# Mutations in a nanobody designed against a UPF0149 family protein

## The starting complex

The target was a UPF0149 family protein from Lamprocystis, possibly a single domain of it.

Target sequence: MHPHQSGDQNWNQIGQLLEISALSPTPSEAQGILCGLICGGEPHPERVWLNQLLQTPQADPDQTPVLDVAQGSGLIDPRFAAARDGLHALAQRTLDEIQGPDIGFTLLLPADDRPLVERATALYDWIRGFLFALGVLGVSAPDLSAQGREVLSDFATLTRMDLDALSEGEEDEAALAELIEFVWVAAMLIHDERGLPRQEAR

Starting nanobody: QVQLVESGGGLVQAGGSLRLSCAASGSISSALMLGWYRQAPGKQRELVAAIISGGKPRYADSVKGRFTLSRDNAKNTVYLQMNSLKPEDTAVYYCNVRLRISYWGQGTQVTVSS

A model of the two together, with the target as the first chain:
Amino acid sequence: MHPHQSGDQNWNQIGQLLEISALSPTPSEAQGILCGLICGGEPHPERVWLNQLLQTPQADPDQTPVLDVAQGSGLIDPRFAAARDGLHALAQRTLDEIQGPDIGFTLLLPADDRPLVERATALYDWIRGFLFALGVLGVSAPDLSAQGREVLSDFATLTRMDLDALSEGEEDEAALAELIEFVWVAAMLIHDERGLPRQEAR
Amino acid sequence: QVQLVESGGGLVQAGGSLRLSCAASGSISSALMLGWYRQAPGKQRELVAAIISGGKPRYADSVKGRFTLSRDNAKNTVYLQMNSLKPEDTAVYYCNVRLRISYWGQGTQVTVSS
């Protein structure tokens, strides 16, 4: 029997690609940043995201095209080309899920059989990445509707909650599942308010 | 505090159509999400169609092009038009409205015979 691991395979593969990043984000944090760029209205979210993750410290501020991952030209280090190609698929899928006509926006989290605290920590990493990206874009409470302001307040509150208080049990598992659904739905609300127009679904 | 009542299910031949309705007891205009889930015997409940905040309707791949989600705010009602029905569409269909928490209807059976 060949094992097939959809959730853990994606988590592990993305984690490996991120090892060469000087920022060393977790997979959930990396997708959270990407989602914050998309939902906050960044015109070139994949390009900005990949440049942040894969840009070397010696980057020439006047010569952005040398490391312009979106165009693929001028690549100097083959290790970054390999990471770029692997991360591109995640970025395109995430963009399509948020902006396309399909249902299926899936937060990049550890597999469901991992410990509750590990999964909850990953969700908070995702939220922190999302809020960080909104902050970089200058998206703040006055720019949002009442619902959007409530979402930002709820996200900020969630990132401050004490994860050591979690217990193993059906109630905390159900609470995490509810939080996961709230987070992706709320992110989509921010996209509706600040992001690029969504494509019409058929 | 919000009650949801589904209707419009039933037995239909493959290739046929049904229109599901979901009437809400209160305003749904501020909902974060309005949509329909379905659960076939022995399977997990799956999201079939949804409107997220004032956005355009979205659909699962398995129903895209055949199902149309719409809303009537004056009637506090959500609709699912199901065309070109297939036996694999057989399931209990649940209306879902998410304010801060999710509210669920009791479900309406849809059965598609070959």

Residues are numbered sequentially along each chain, not by an antibody scheme. All structures and outcomes are model-based predictions, untested by experiment.

The nanobody sat against a largely helical surface. Its L32, M33, I52 and S53 covered a hydrophobic patch formed by target F182, W184, V185, M188 and L189. In CDR3, R98 paired with target E178 and E181, and R100 with target E150 and D154. Nanobody R58, Y59 and K64 engaged the target's E97–I103 segment. Each round mutated the best nanobody so far, termed the baseline.

## CDR2 and the edge of the hydrophobic patch

Round 1 changed G to W at position 54 and Y to W at position 59. Binding was expected to decrease sharply. G54 had grazed target D192, and Y59 had shared a backbone hydrogen bond with target I103. The variant could not be placed reliably, so neither tryptophan could be singled out. The baseline was retained.

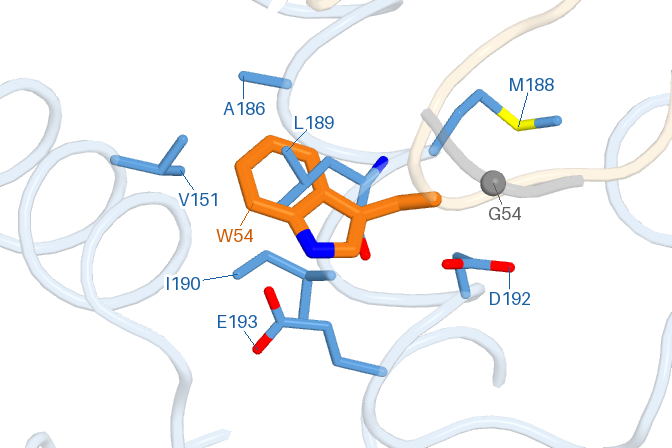
G to W at position 54, overlaid on the earlier pose near target M188, L189 and D192, with the old side chain gray, the new one orange and target residues blue. Dashes in these pictures mark polar contacts in a single prediction; a bond that most other predictions lack is treated as absent in the text.

Round 2 changed I to T at position 52 and S to W at position 53. Neither baseline nor variant was clearly the better predicted binder. T52 exchanged contact with target W184 for L189 and hydrogen-bonded to target D192. W53 left target L189 to rest against Q147 and hydrogen-bond with it. Gains and losses may have cancelled, and the baseline stood.

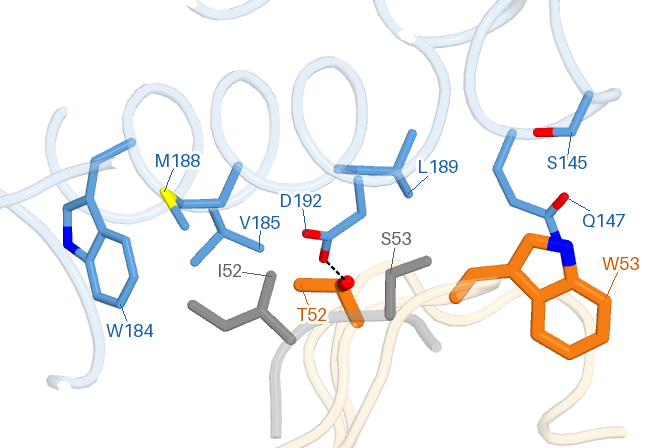
I to T at position 52 and S to W at position 53, with target Q147, M188, L189 and D192.

## CDR3 and the acidic residues

Round 3 changed L to R at position 99. The predicted outcome was a gain in binding, and the variant became the baseline. L99 had made no lasting contact, and R99 only brushed target F182. Direct contacts did not explain the gain, although a positive charge plausibly suited this acidic surface.

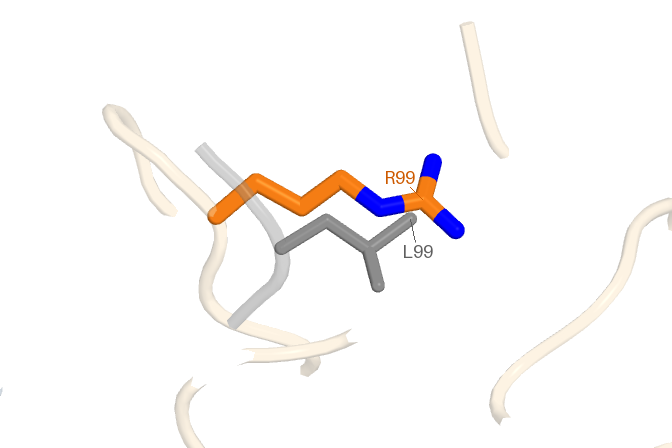
L to R at position 99, with no target residue close enough to be drawn.

Round 4 changed R to N at position 98. This was predicted to be strongly destabilizing for binding and was discarded. R98 had formed salt bridges with target E178 and E181 while lying against F182 and V185. The short, neutral N98 hardly reached target E181, suggesting that both length and charge mattered.

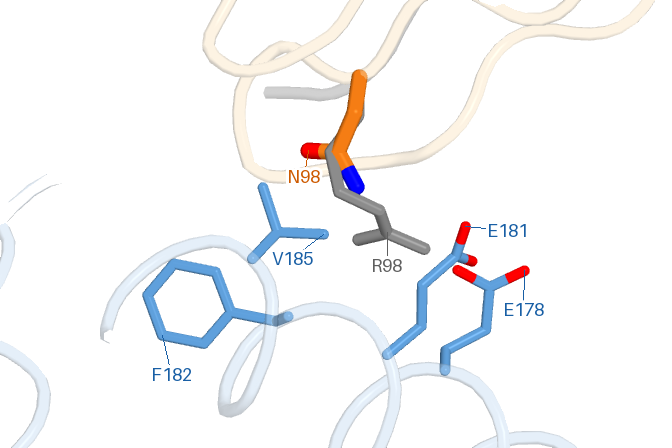
R to N at position 98, with target E178, E181, F182 and V185.

## CDR1, CDR2 and the helical face

Round 5 changed A to G at position 31 and M to A at position 33. Predicted affinity moved steeply downward, and the pair was dropped. G31 turned a marginal contact with target Q147 into a backbone hydrogen bond, but A33 lost most of methionine's packing against target V185. Poorer hydrophobic coverage or a more flexible loop could have been responsible.

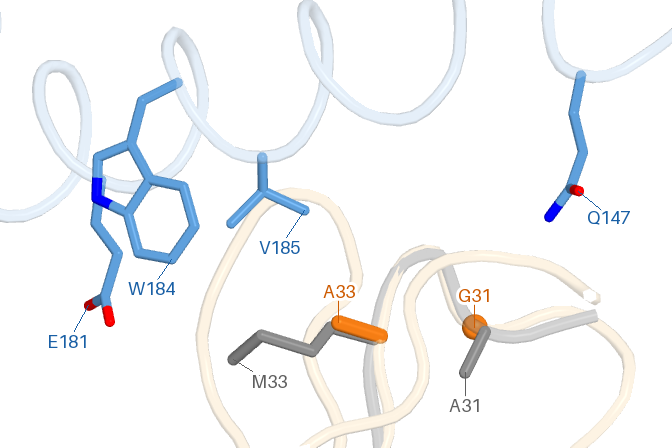
A to G at position 31 and M to A at position 33, with target Q147, W184 and V185.

Round 6 changed S to G at position 53 and Y to T at position 59. Binding was expected to increase, and both mutations were carried forward. G53 only skimmed target L189, where serine had packed, and D192. Position 59 stayed in light contact with target P101–I103. Nanobody R100 gained a salt bridge to target E150, but the local contacts offered no clear explanation.

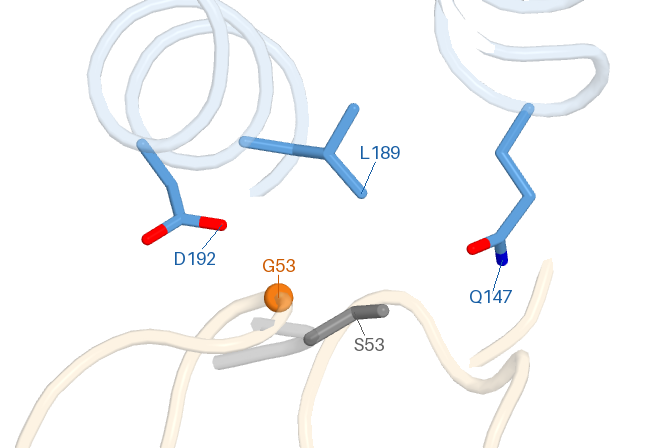
S to G at position 53, with target Q147, L189 and D192.

Round 7 changed I to T at position 52 and R to K at position 100. The baseline was the better predicted binder and was kept. T52 hydrogen-bonded to target D192 but lost L189, while nanobody G55 lost its own bond to D192. K100 paired only with target D154, whereas arginine's broader charged group had also engaged E150. Either mutation could have contributed.

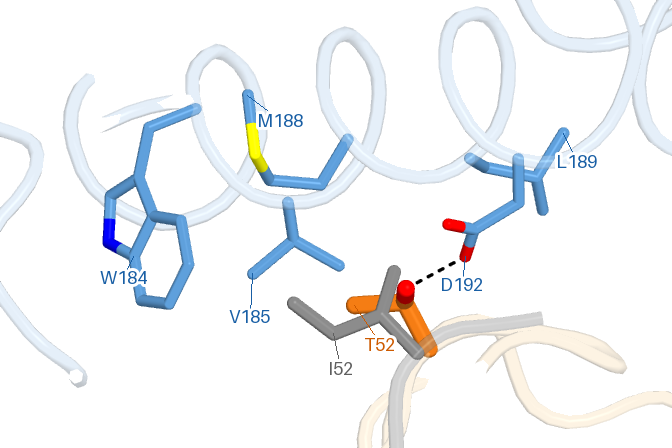
I to T at position 52, with target M188, L189 and D192.

Round 8 changed S to A at position 29 and L to I at position 32. The predicted outcome was improved binding, and the variant became the baseline. Position 29, previously without a stable contact, formed a backbone hydrogen bond to target Q147. I32 kept target F182 and L189 and exchanged Q147 for V185 and A186. Isoleucine's branching may have fitted the patch better, although its effect was not isolated.

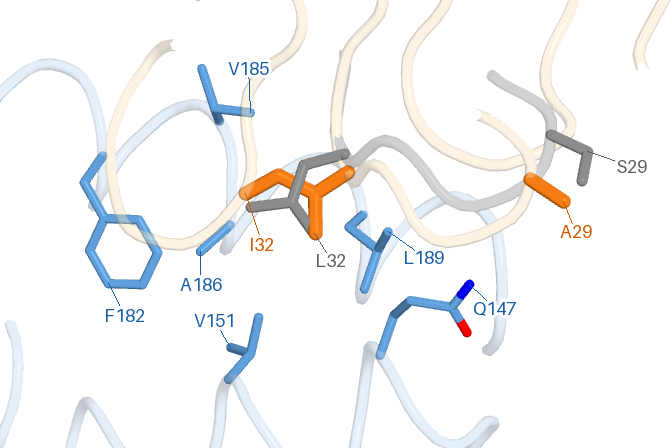
S to A at position 29 and L to I at position 32, with target Q147, F182, V185, A186 and L189.

## The rim of the interface

Round 9 changed G to S at position 55 and I to V at position 101. The pair was predicted to stabilize binding and was adopted. Position 55 kept its backbone hydrogen bond to target D192, and position 101 still grazed target E178. Nanobody A50 gained packing against target I103, while R58 lost a hydrogen bond to target I98 and R100 its salt bridge to target D154. These shifts did not readily account for the improvement.

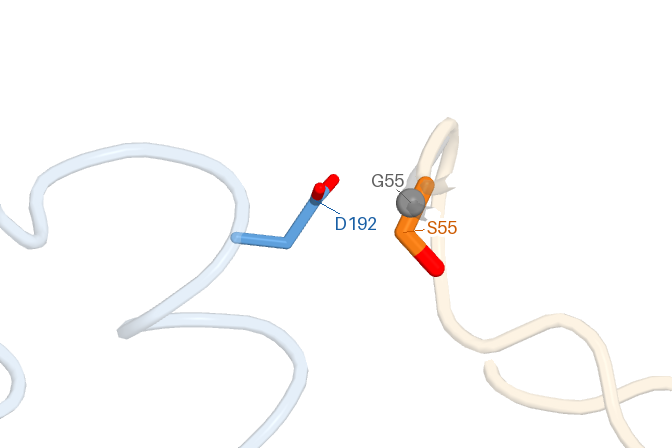
G to S at position 55, with target D192.

Round 10 changed S to D at position 30 and T to Y at position 59. Predicted affinity hardly moved, and the baseline stayed. D30 sat more closely against target Q147, while Y59, like threonine, remained at the fringe of the loop around target I103. Nanobody R58 and R100 recovered the bonds lost in round 9, without evident benefit.

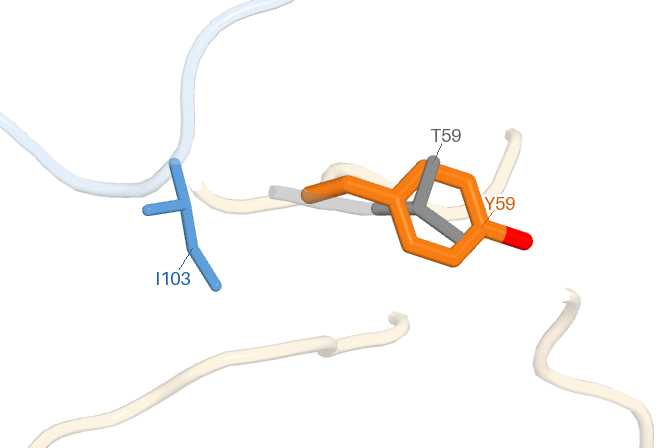
T to Y at position 59, with target I103.

Round 11 changed R to L at position 99 and R to Y at position 100. Binding was expected to fall far below the baseline, which was retained. L99 still brushed target F182, and Y100 preserved arginine's packing against target D154 and F182. Nanobody S102 lost a backbone hydrogen bond to target E178. With packing so similar, removing positive charge was the likely cause, consistent with round 3.

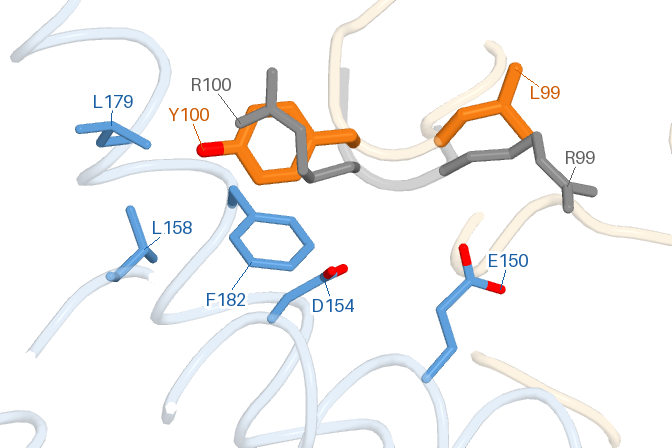
R to L at position 99 and R to Y at position 100, with target E150, D154 and F182.

Round 12 changed A to K at position 29 and G to R at position 54. Neither design was predicted to bind clearly better, so the baseline stood. Position 29 kept its hydrogen bond to target Q147, and position 54 its bond to target D192. Both were backbone bonds, which may explain why long side chains were tolerated. Neither new charge formed a salt bridge.

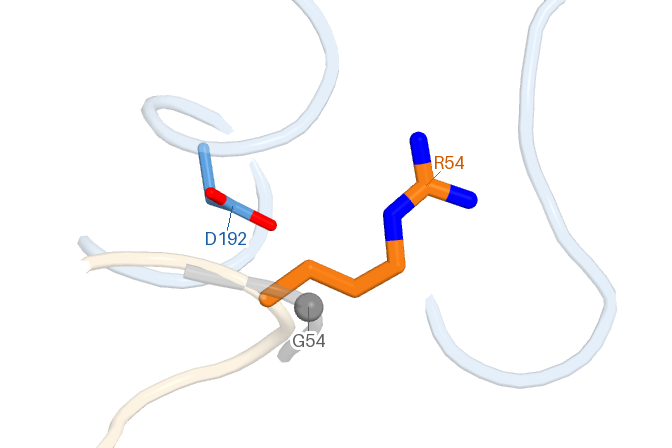
G to R at position 54, with target D192.

## The surroundings of target Q147

Round 13 changed A to T at position 29 and G to R at position 53. The predicted outcome was a large loss of binding, and the pair was discarded. A29 had hydrogen-bonded to target Q147, and G53 had lain near target L189 and D192. No dependable pose emerged. Bulk alone was a poor explanation, since K29 and W53 had appeared in tolerated variants.

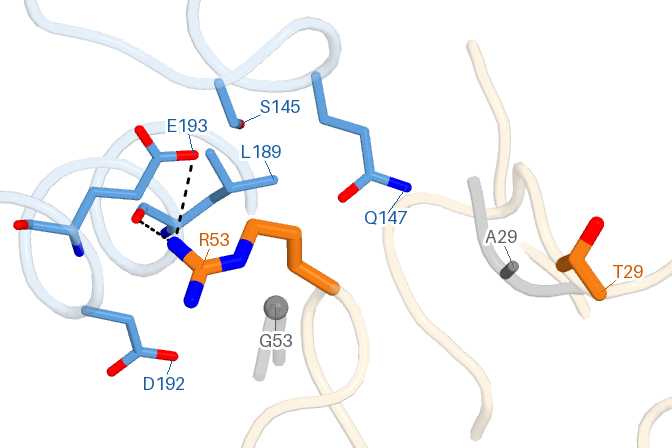
A to T at position 29 and G to R at position 53, with target Q147, L189 and D192.

Round 14 changed S to Y at position 30 and V to Y at position 101. The pair was predicted to stabilize binding and became the baseline. Y30, like serine, only grazed target Q147. Y101 lost valine's slight contact with target E178, and nanobody S102 lost its backbone bond to that residue. The contacts left the gain unexplained.

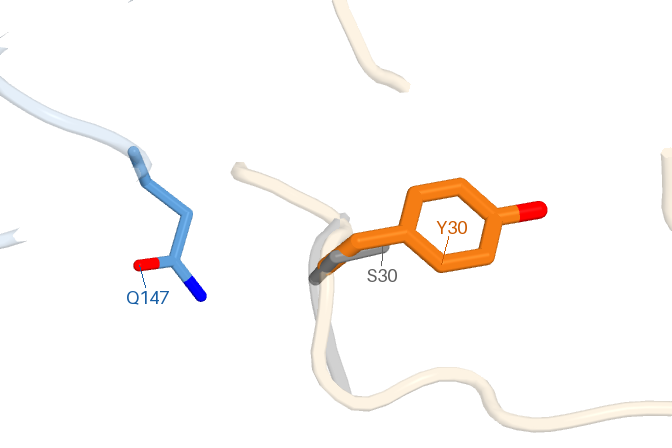
S to Y at position 30, with target Q147.

Round 15 changed Y to T at position 30 and R to E at position 100. Predicted affinity moved sharply downward, and the baseline was kept. T30 gained a backbone hydrogen bond to target Q147. E100 gave up arginine's packing against target D154 and F182 and placed a negative charge beside target E150. Repulsion was a plausible cause, though losing Y30 may also have mattered.

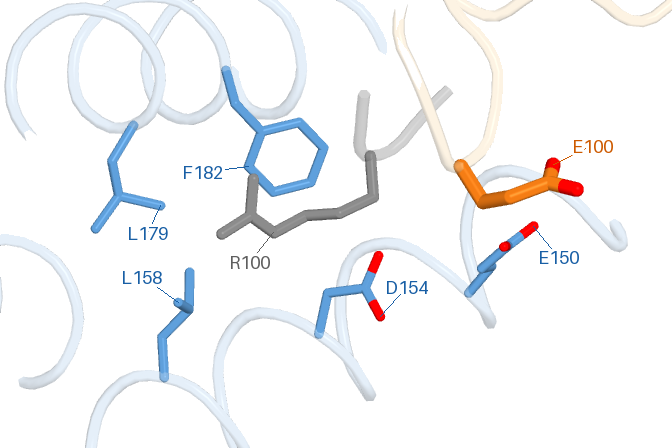
R to E at position 100, with target E150, D154 and F182.

Round 16 changed G to E at position 53. Binding was expected to decrease greatly, and the mutation was dropped. E53 lay against target L189, which glycine had only skimmed, but nanobody G54 lost its backbone bond to target D192. New hydrogen bonds between nanobody S102 and target E178 did not compensate. A carboxylate was probably ill-suited to a site between a leucine and an aspartate.

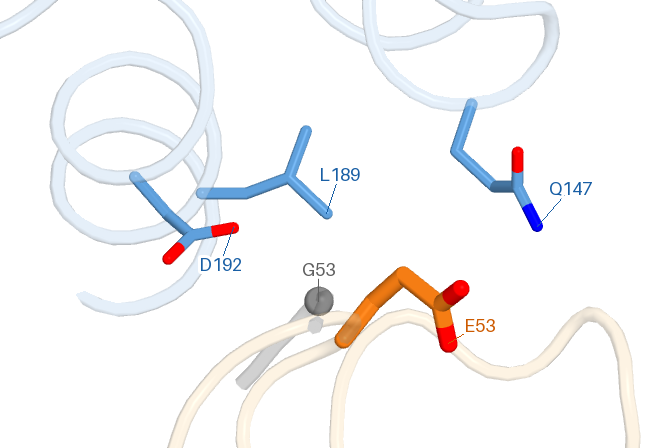
G to E at position 53, with target Q147, L189 and D192.

Round 17 changed Y to F at position 30. The baseline was by far the better predicted binder and was retained. Y30 had made only slight contact with target Q147, yet removing its hydroxyl left no reliable pose. A polar group may be preferred here, but no contact demonstrated this.

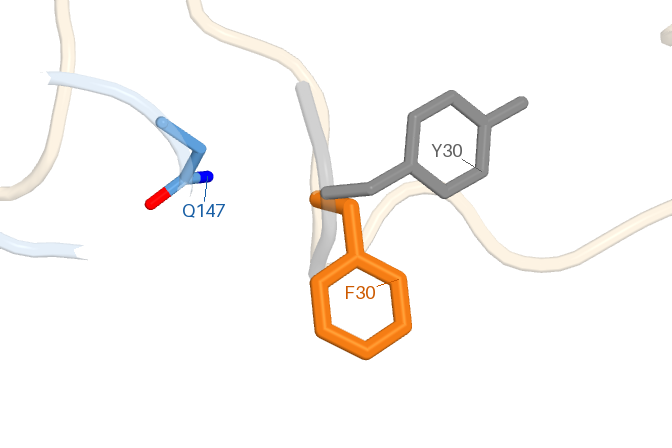
Y to F at position 30, with target Q147.

## The resulting interface

The best design was the round 14 variant, carrying A29, Y30, I32, G53, S55, T59, R99 and Y101. It was predicted to bind far better than the starting nanobody, and its interface was modelled with confidence.

Final nanobody: QVQLVESGGGLVQAGGSLRLSCAASGSIAYAIMLGWYRQAPGKQRELVAAIIGGSKPRTADSVKGRFTLSRDNAKNTVYLQMNSLKPEDTAVYYCNVRRRYSYWGQGTQVTVSS

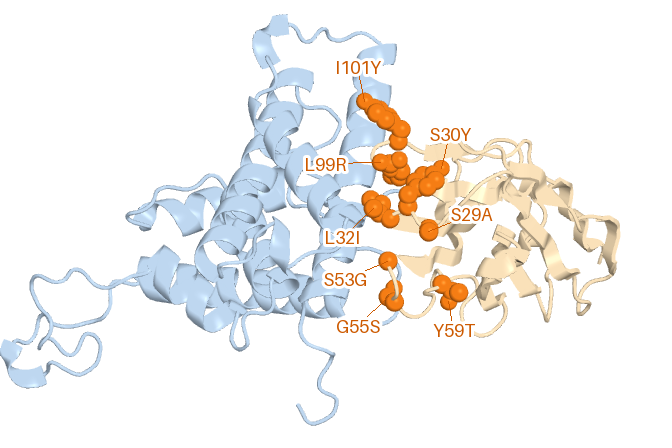
The final complex, with the target pale blue, the nanobody pale orange and side chains that differ from the start as orange spheres.

The predictions favored a hydrophobic center bordered by positive charge. Nanobody I32, M33, L47 and I52 supplied nonpolar side chains for the patch spanning target F182 to L189. In CDR3, arginine was favored at position 98 for target E178 and E181, at 99, which ultimately paired with target E150, and at 100, against target D154 and F182.

Around the rim, the nanobody backbone bonded to target Q147 at position 29 and to target D192 at 54 and 55. Nanobody R58 held the backbone of target I98, G100 and D102, while Y37 and K64 engaged target E181 and D102, respectively. These last three nanobody positions were never varied.

The predictions favored glycine over glutamate at nanobody position 53 and tyrosine over phenylalanine at 30. They argued against replacing the CDR3 arginines and, less firmly because the evidence came from paired mutations, against shortening M33 or placing arginine at 53.